# Reading a Nanobody Interface, Mutation by Mutation

The target is an antitoxin Xre/MbcA/ParS-like toxin-binding domain-containing protein from Shewanella, possibly one domain of it: MSTAHTNYQELKNALKCFFSVEEQMYLIPILLSWAGNAEKAMFWFNHQKIPAFGGQTAKLVCENGNQTLFMEYIHSAELGGYA

The starting binder is a 126-residue nanobody, numbered sequentially along its chain: QVQLQESGGGLVQAGGSLTLSCAVSGLTFSTLSIGWFRQAPGKEREFVAAIRSRGGGTYYTDSVKGRFTISRDNAKNTVFLQMNSLKPEDTAVYYCAADFSKHELFLYNPGFYDYWGQGTQVTVSS

Co-folded model of the target and the binder:
Amino acid sequence: MSTAHTNYQELKNALKCFFSVEEQMYLIPILLSWAGNAEKAMFWFNHQKIPAFGGQTAKLVCENGNQTLFMEYIHSAELGGYA
Amino acid sequence: QVQLQESGGGLVQAGGSLTLSCAVSGLTFSTLSIGWFRQAPGKEREFVAAIRSRGGGTYYTDSVKGRFTISRDNAKNTVFLQMNSLKPEDTAVYYCAADFSKHELFLYNPGFYDYWGQGTQVTVSS
Repeated sequence: MSTAHTNYQELKNALKCFFSVEEQMYLIPILLSWAGNAEKAMFWFNHQKIPAFGGQTAKLVCENGNQTLFMEYIHSAELGGYA
Repeated sequence: QVQLQESGGGLVQAGGSLTLSCAVSGLTFSTLSIGWFRQAPGKEREFVAAIRSRGGGTYYTDSVKGRFTISRDNAKNTVFLQMNSLKPEDTAVYYCAADFSKHELFLYNPGFYDYWGQGTQVTVSS
């Protein structure tokens, strides 16, 4: 069983309730690259408080229906504008 | 395999300074991001400062900004934490931690780092 396949599927399972397949195809590789593996990416998504969202986690932002704002945040961070 | 060893801790009076060092063994120092964390008795390990492998960007928790400076010397495989204007509330065990090629969003939590030193005690007396 490949670690890469396991990492992708773990993130997909957690993210599919919030994001379309097209959004997942963008988001999952980026989060894996940034975090190093699915465990760290999921820890960030579930537990890391994000100042730009008033201390909400990514999970809470998405549970509150703000996936569009979250995707904009990720796009900005990909471009290197996020501090 | 990455190994980390902190040094430079000790007892210092409030207002004093210390320099902590984190020596990193292994072939990959230049690709590592290094963070400093601290843990006071009865508290969770908290983020203090980090320095990225790429670009050398530095990041600090608010309570140490202007007082602490993190730097790295790639030739010596060492990261330094210069701590000035120390306060009693800075008293803690200080740990260095490392992980490969991290994005800056993944610097601020102990859960993002796979490699840890054993810690060095810093005690600031009033």

The site is largely helical, offering the target's aromatic Trp34, Phe43, Trp44 and Tyr73, the small Ala35 and Ala77, and the positively charged Lys40, with Gln48 and Tyr82 in loops. The binder meets it with its CDR3 loop. Binder Asp99 and Asp114 form salt bridges with Lys40, while His103, Leu105, Phe106, Asn109 and Phe112 lie against the aromatic surface.

All structures and binding outcomes here are computed, and none is measured. Each mutant is made from the best design so far, the incumbent, and compared with it. Mutations are always in the binder.

## 1. Gly111→Ile

With Gly111→Ile, the binder is predicted to hold the target more firmly. Glycine, having no side chain, only grazes target Lys40 and Phe43, whereas isoleucine rests against the Phe43 ring. Next door, binder Phe112 trades its contact with target Gln48 for one with Lys40. Covering an aromatic face with a hydrophobic side chain is the likely source of the gain. This mutant becomes the incumbent.

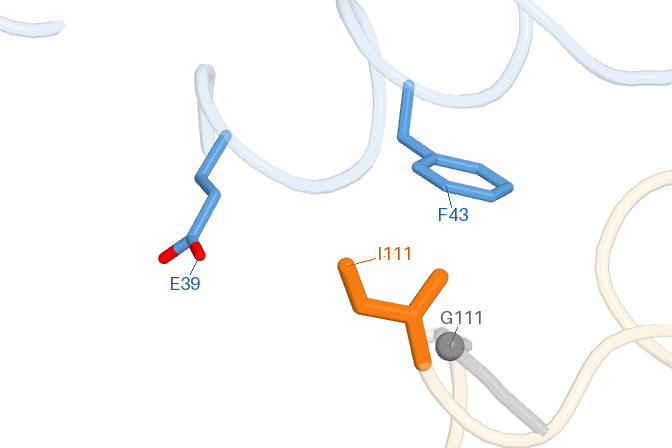
Gly111→Ile beside target Glu39 and Phe43, with the old side chain in gray, the new one in orange and target residues in blue. Only one of the repeated predictions is pictured each time, with dashes for its possible hydrogen bonds; the discussion ignores those that don't recur across predictions.

## 2. Phe106→Tyr/Phe112→Tyr

Carrying Phe106→Tyr/Phe112→Tyr, the binder is predicted to be far weaker than the incumbent. Phe106 sits against target Trp34, Ala35 and Trp44, and Phe112 against Lys40, Phe43 and Trp44. The mutant cannot be placed reliably on the target. Each tyrosine adds a hydroxyl that needs room and a polar partner, which these surfaces may not supply, although we cannot tell which mutation is responsible. Both phenylalanines stay.

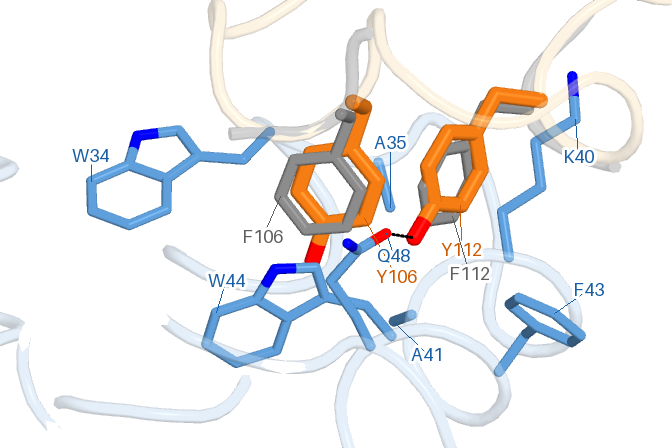
Phe106→Tyr/Phe112→Tyr with target Trp34, Ala35, Lys40, Ala41, Phe43, Trp44 and Gln48.

## 3. Asp99→Thr

The predicted effect of Asp99→Thr on binding is an improvement. A salt bridge to target Lys40 becomes a hydrogen bond. Further along the loop, binder Ser101 now touches target Ala35 and hydrogen-bonds to its backbone, and binder Lys102 pairs backbone to backbone with Trp34, while binder Asn109 leaves Phe43. Since Asp114 still supplies a negative charge for Lys40, a small neutral partner may suffice here and let the loop settle closer. Thr99 is carried forward.

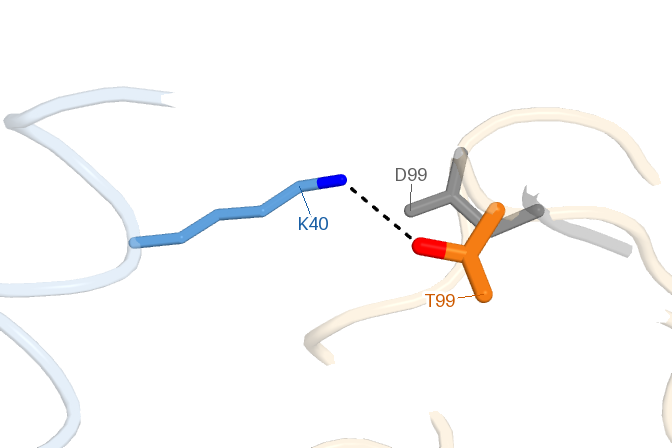
Asp99→Thr beside target Lys40.

## 4. Phe112→Asp/Asp114→Trp

With Phe112→Asp/Asp114→Trp, the modelled hold on the target is far looser. In the incumbent, Phe112 covers target Lys40, Phe43 and Trp44 and hydrogen-bonds to Lys40 through its backbone, while Asp114 makes the salt bridge. No dependable binding arrangement emerges for the mutant. It puts a charge where a ring fits and a ring where a charge fits, and either mismatch could be enough. The incumbent stands.

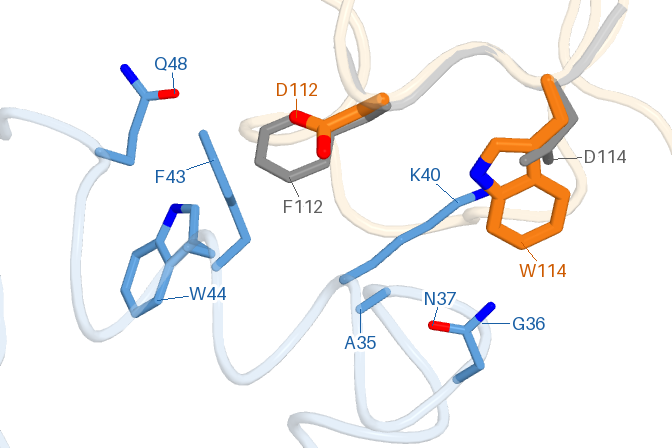
Phe112→Asp/Asp114→Trp laid onto the earlier design's pose, with target Ala35, Gly36, Asn37, Lys40, Phe43, Trp44 and Gln48.

## 5. Phe100→Tyr/Glu104→Pro

Carrying Phe100→Tyr/Glu104→Pro, the binder is expected to be stronger than the incumbent. Both positions are peripheral. Residue 100 brushes target Gly36 and Lys40 before and after, adding Ala35 as tyrosine, and residue 104 shifts a faint contact from target Gly81 to Tyr82. Elsewhere, binder Phe106 gains target Ala41, and binder His103 loses a backbone hydrogen bond with Trp34. A subtle reshaping of the loop is plausible, but the credit cannot be divided. Both mutations are kept.

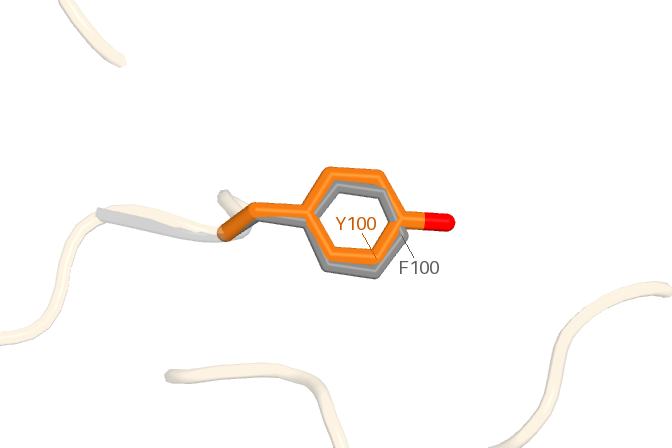
Phe100→Tyr, with no target residue close enough to be drawn.

## 6. Thr99→Ile

The computed effect of Thr99→Ile on binding is a large reduction. Threonine hydrogen-bonds to target Lys40, and with isoleucine the position of the binder becomes uncertain. Both side chains are β-branched, but isoleucine is larger and has no hydroxyl. Aspartate and threonine each offer the lysine an oxygen, which suggests that this position needs a compact polar group. Thr99 remains.

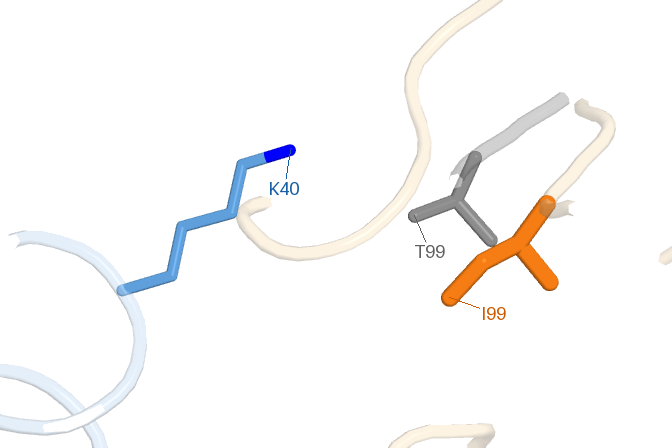
Thr99→Ile beside target Lys40.

## 7. Phe106→Ser

With Phe106→Ser, the binder is predicted to grip the target far less firmly. The phenylalanine ring lies among target Trp34, Ala35, Ala41 and Trp44, and without it the model finds no convincing complex. Serine is small and polar, so it would presumably leave this hydrophobic hollow unfilled. Because the mutation comes alone, it points directly to Phe106 as an anchor. The mutant is discarded.

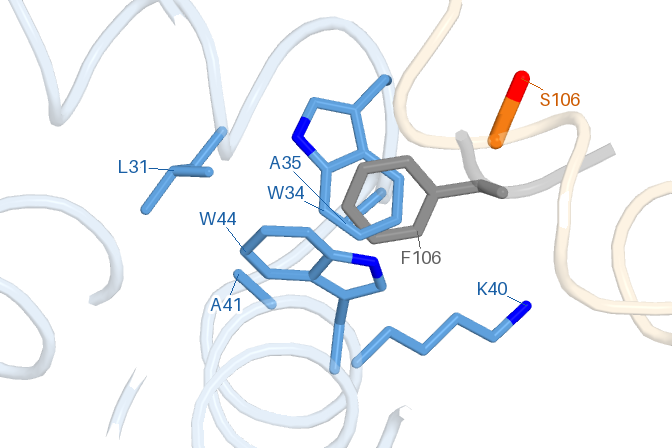
Phe106→Ser with target Leu31, Trp34, Ala35, Lys40, Ala41 and Trp44.

## 8. Pro104→Gly

Carrying Pro104→Gly, the binder is predicted to be weaker than the incumbent. Proline only skims target Tyr82, and glycine makes no lasting contact. Binder Leu105 picks up Tyr82, while Phe106 loses target Ala41. These small changes say little about the decline. Glycine allows unusual backbone freedom, so a floppier loop that costs more to order is a reasonable guess. Pro104 stays.

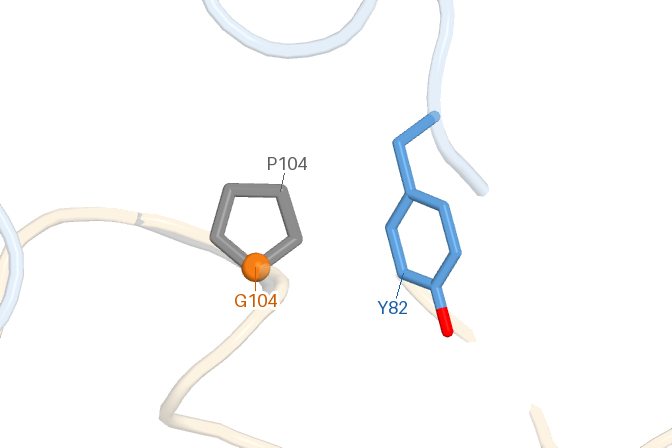
Pro104→Gly beside target Tyr82.

## 9. Asp114→Thr

The effect of Asp114→Thr on predicted binding is a steep drop. Aspartate provides the only remaining salt bridge to target Lys40, and the mutant has no well-defined placement. Compare position 99, where the same substitution helps while Asp114 is still present. The lysine appears to need a negative partner, a role that a hydroxyl cannot fill. Asp114 is retained.

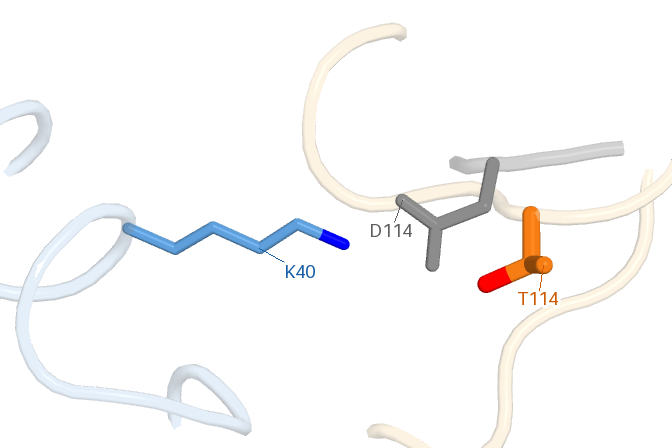
Asp114→Thr beside target Lys40.

## 10. Pro104→Ala/Leu105→Tyr

With Pro104→Ala/Leu105→Tyr, the binder is modelled as holding the target far more weakly. Pro104 makes only its glancing contact with target Tyr82, but Leu105 nestles against Trp34 and Tyr73. The mutant cannot be positioned with confidence. A longer, hydroxyl-tipped ring may not fit the leucine's space, and alanine may also relax the loop; the two effects are not separated. Neither mutation is kept.

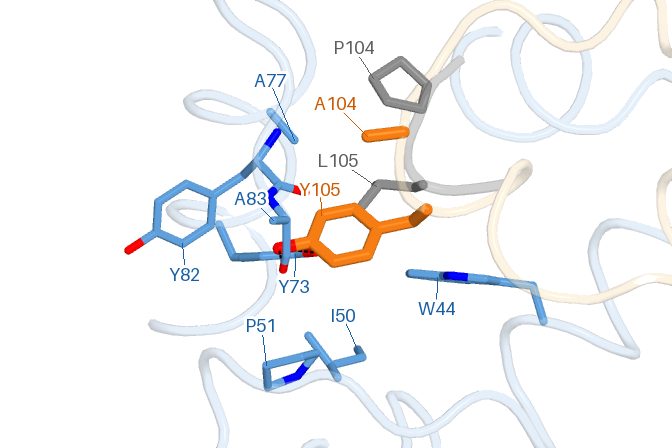
Pro104→Ala/Leu105→Tyr with target Trp44, Ile50, Pro51, Tyr73, Ala77, Tyr82 and Ala83.

## 11. Thr99→Met

Carrying Thr99→Met, the binder is expected to be much weaker than the incumbent. Again the hydroxyl that bonds to target Lys40 is removed, and again no trustworthy complex results. Methionine is flexible and unbranched, so the trouble with isoleucine is unlikely to be its shape alone. Both are larger, nonpolar residues beside a charged amine. Thr99 stays.

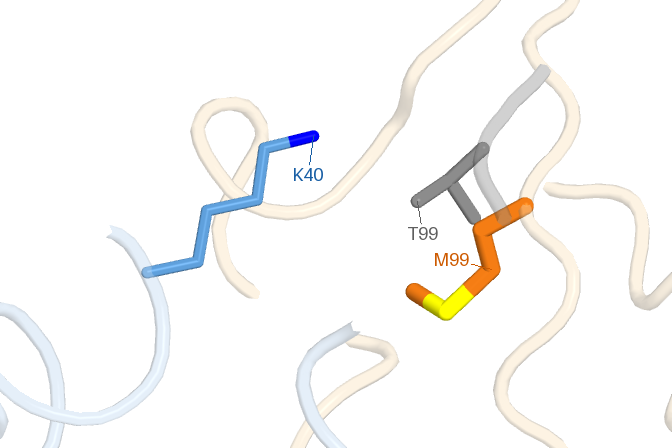
Thr99→Met beside target Lys40.

## 12. Ile111→Leu

The predicted effect of Ile111→Leu on binding is about neutral. Leucine lies against target Phe43 as isoleucine does, and binder Phe106 gives up target Ala41 at no evident cost. Position 111 seems to need hydrophobic bulk without being particular about branching. With nothing gained, the incumbent keeps Ile111.

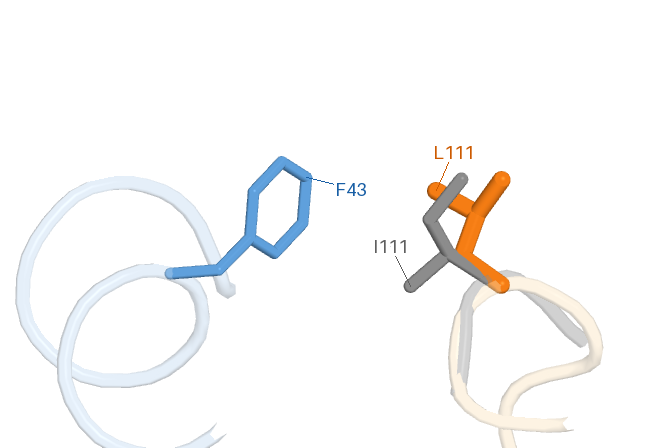
Ile111→Leu beside target Phe43.

## 13. Ser53→Val/Gly55→Asn

With Ser53→Val/Gly55→Asn, the binder is predicted to hold the target more tightly. These positions are in CDR2, and neither makes a stable target contact before or after. The visible change is in CDR3, where Leu105 and Tyr108 both come to rest on target Tyr82. The effect is presumably indirect, perhaps through how CDR2 supports CDR3, but the contacts do not establish the cause or single out either mutation. The pair joins the incumbent.

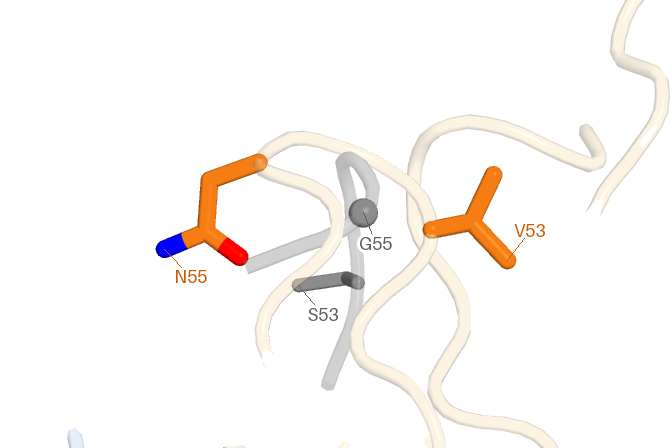
Ser53→Val/Gly55→Asn, with no target residue close enough to be drawn.

## 14. Phe112→His

Carrying Phe112→His, the binder is predicted to be far weaker than the incumbent. Histidine keeps the backbone hydrogen bond to target Lys40 and still meets Phe43 and Trp44. However, its side chain no longer lies along Lys40, and binder Thr99 loses its hydrogen bond to that lysine. The smaller, more polar ring probably suits the hydrophobic patch poorly and may leave the lysine less well positioned. Phe112 remains.

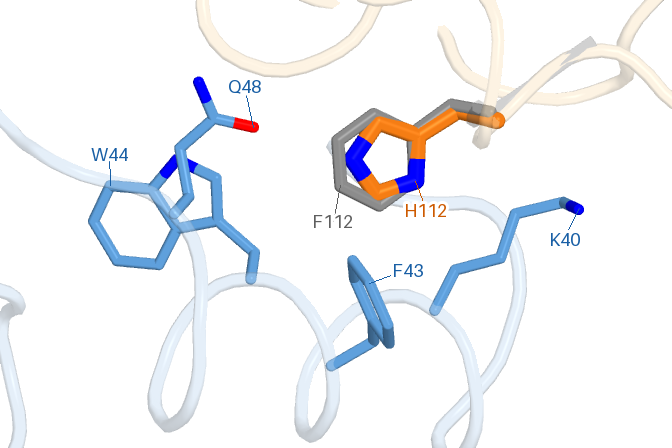
Phe112→His with target Lys40, Phe43, Trp44 and Gln48.

## 15. Tyr100→Arg/Tyr108→Phe

The computed effect of Tyr100→Arg/Tyr108→Phe on binding is roughly neutral. Arginine grazes target Ala35, Gly36 and Lys40 just as tyrosine does, and Phe108 preserves the ring contact with Tyr82, although binder Leu105 loses its own. That so different a side chain is accepted at 100 suggests the position is only loosely engaged. The incumbent is unchanged.

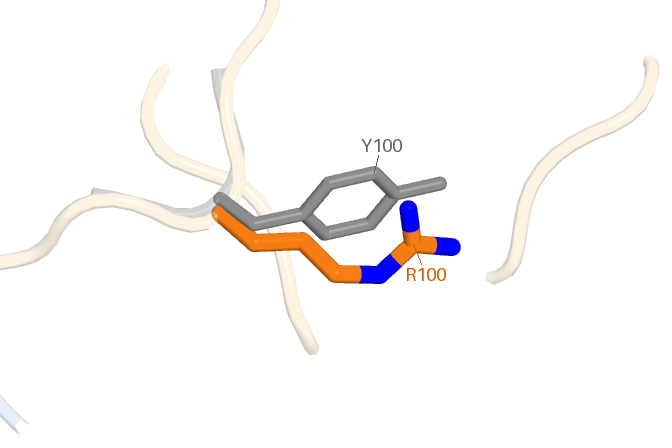
Tyr100→Arg, with no target residue close enough to be drawn.

## 16. Phe112→Leu

With Phe112→Leu, the binder is expected to hold the target less firmly. Leucine keeps the backbone hydrogen bond and the contacts with target Lys40 and Phe43, but no longer reaches Trp44. Binder Leu105 now touches Trp44 and makes a backbone hydrogen bond to it, while Tyr108 leaves target Tyr82. The loss is milder than with histidine, suggesting that hydrophobicity matters most and that the full ring adds useful reach. Phe112 is kept.

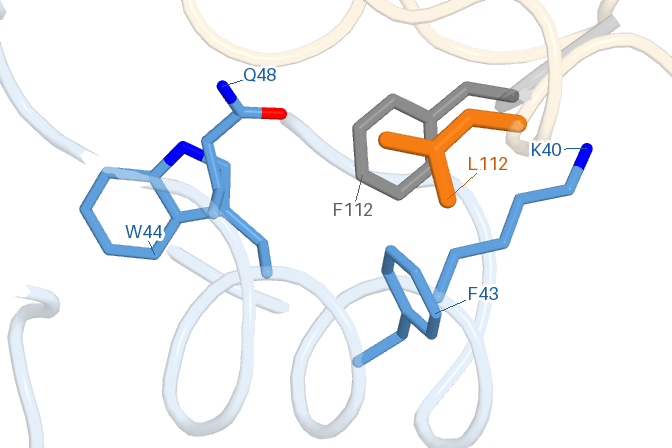
Phe112→Leu with target Lys40, Phe43, Trp44 and Gln48.

## 17. Tyr108→Phe

Carrying Tyr108→Phe, the binder is predicted to be about as strong as the incumbent. Tyrosine leans on target Tyr82, whereas phenylalanine here has no persistent target contact. Neither the hydroxyl nor that contact seems to contribute much. This also implies that Tyr100→Arg in mutant 15 is itself close to neutral. Tyr108 stays.

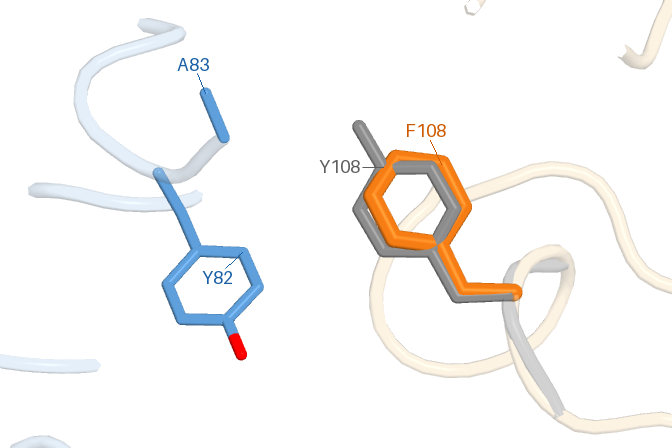
Tyr108→Phe beside target Tyr82 and Ala83.

## 18. Pro104→Arg

The modelled effect of Pro104→Arg on binding is essentially neutral. In place of proline's faint contact with target Tyr82, arginine rests on Gly81, and binder Leu105 and Tyr108 both lose Tyr82. Proline is thus not required, although glycine fares worse. The Tyr82 contacts also look dispensable, unless the new one compensates, which makes them a doubtful explanation for mutant 13. The incumbent keeps Pro104.

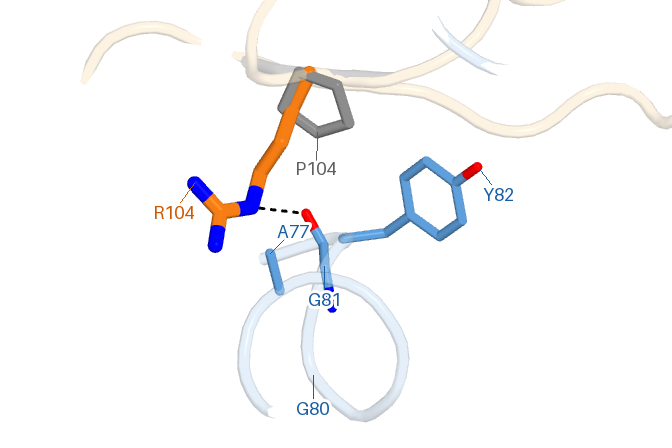
Pro104→Arg with target Ala77, Gly80, Gly81 and Tyr82.

## The final design

The best design overall is mutant 13, carrying Ser53→Val/Gly55→Asn/Asp99→Thr/Phe100→Tyr/Glu104→Pro/Gly111→Ile. It is predicted to bind far better than the start, and its interface is modelled with confidence.

Its sequence is: QVQLQESGGGLVQAGGSLTLSCAVSGLTFSTLSIGWFRQAPGKEREFVAAIRVRNGGTYYTDSVKGRFTISRDNAKNTVFLQMNSLKPEDTAVYYCAATYSKHPLFLYNPIFYDYWGQGTQVTVSS

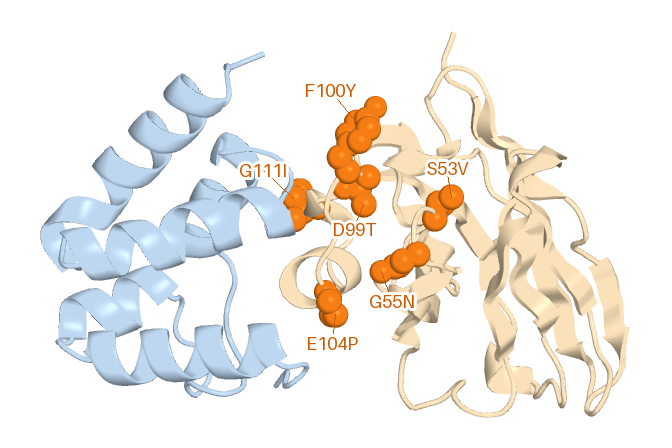
The whole final complex, with the target in pale blue, the binder in pale orange and the side chains that differ from the start as orange spheres.

## What this target wants

The predictions favor a CDR3 that covers the target's aromatic surface while satisfying Lys40. Binder Phe106 fills the space among Trp34, Ala35, Ala41 and Trp44, and binder Phe112 spans Lys40, Phe43 and Trp44. Phenylalanine is the best residue tried at both. Isoleucine or leucine at 111 covers Phe43. Leu105, against Trp34 and Tyr73, is worth keeping, though it is never varied alone.

Around target Lys40, the models favor a negative charge at binder position 114 and a small polar side chain at 99, with threonine ahead of aspartate. Binder Ser101, Lys102 and His103 add hydrogen bonds to the target backbone at Ala35, Trp34 and Ala77, and Asn109 bonds to Gln48, but none of these is tested by mutation. Positions 100, 104 and 108 allow some variety, and the CDR2 pair Val53 and Asn55 helps without touching the target.

The predictions argue against smaller or more polar residues at 106 and 112, larger nonpolar residues at 99, glycine at 104 or 111, and loss of the charge at 114.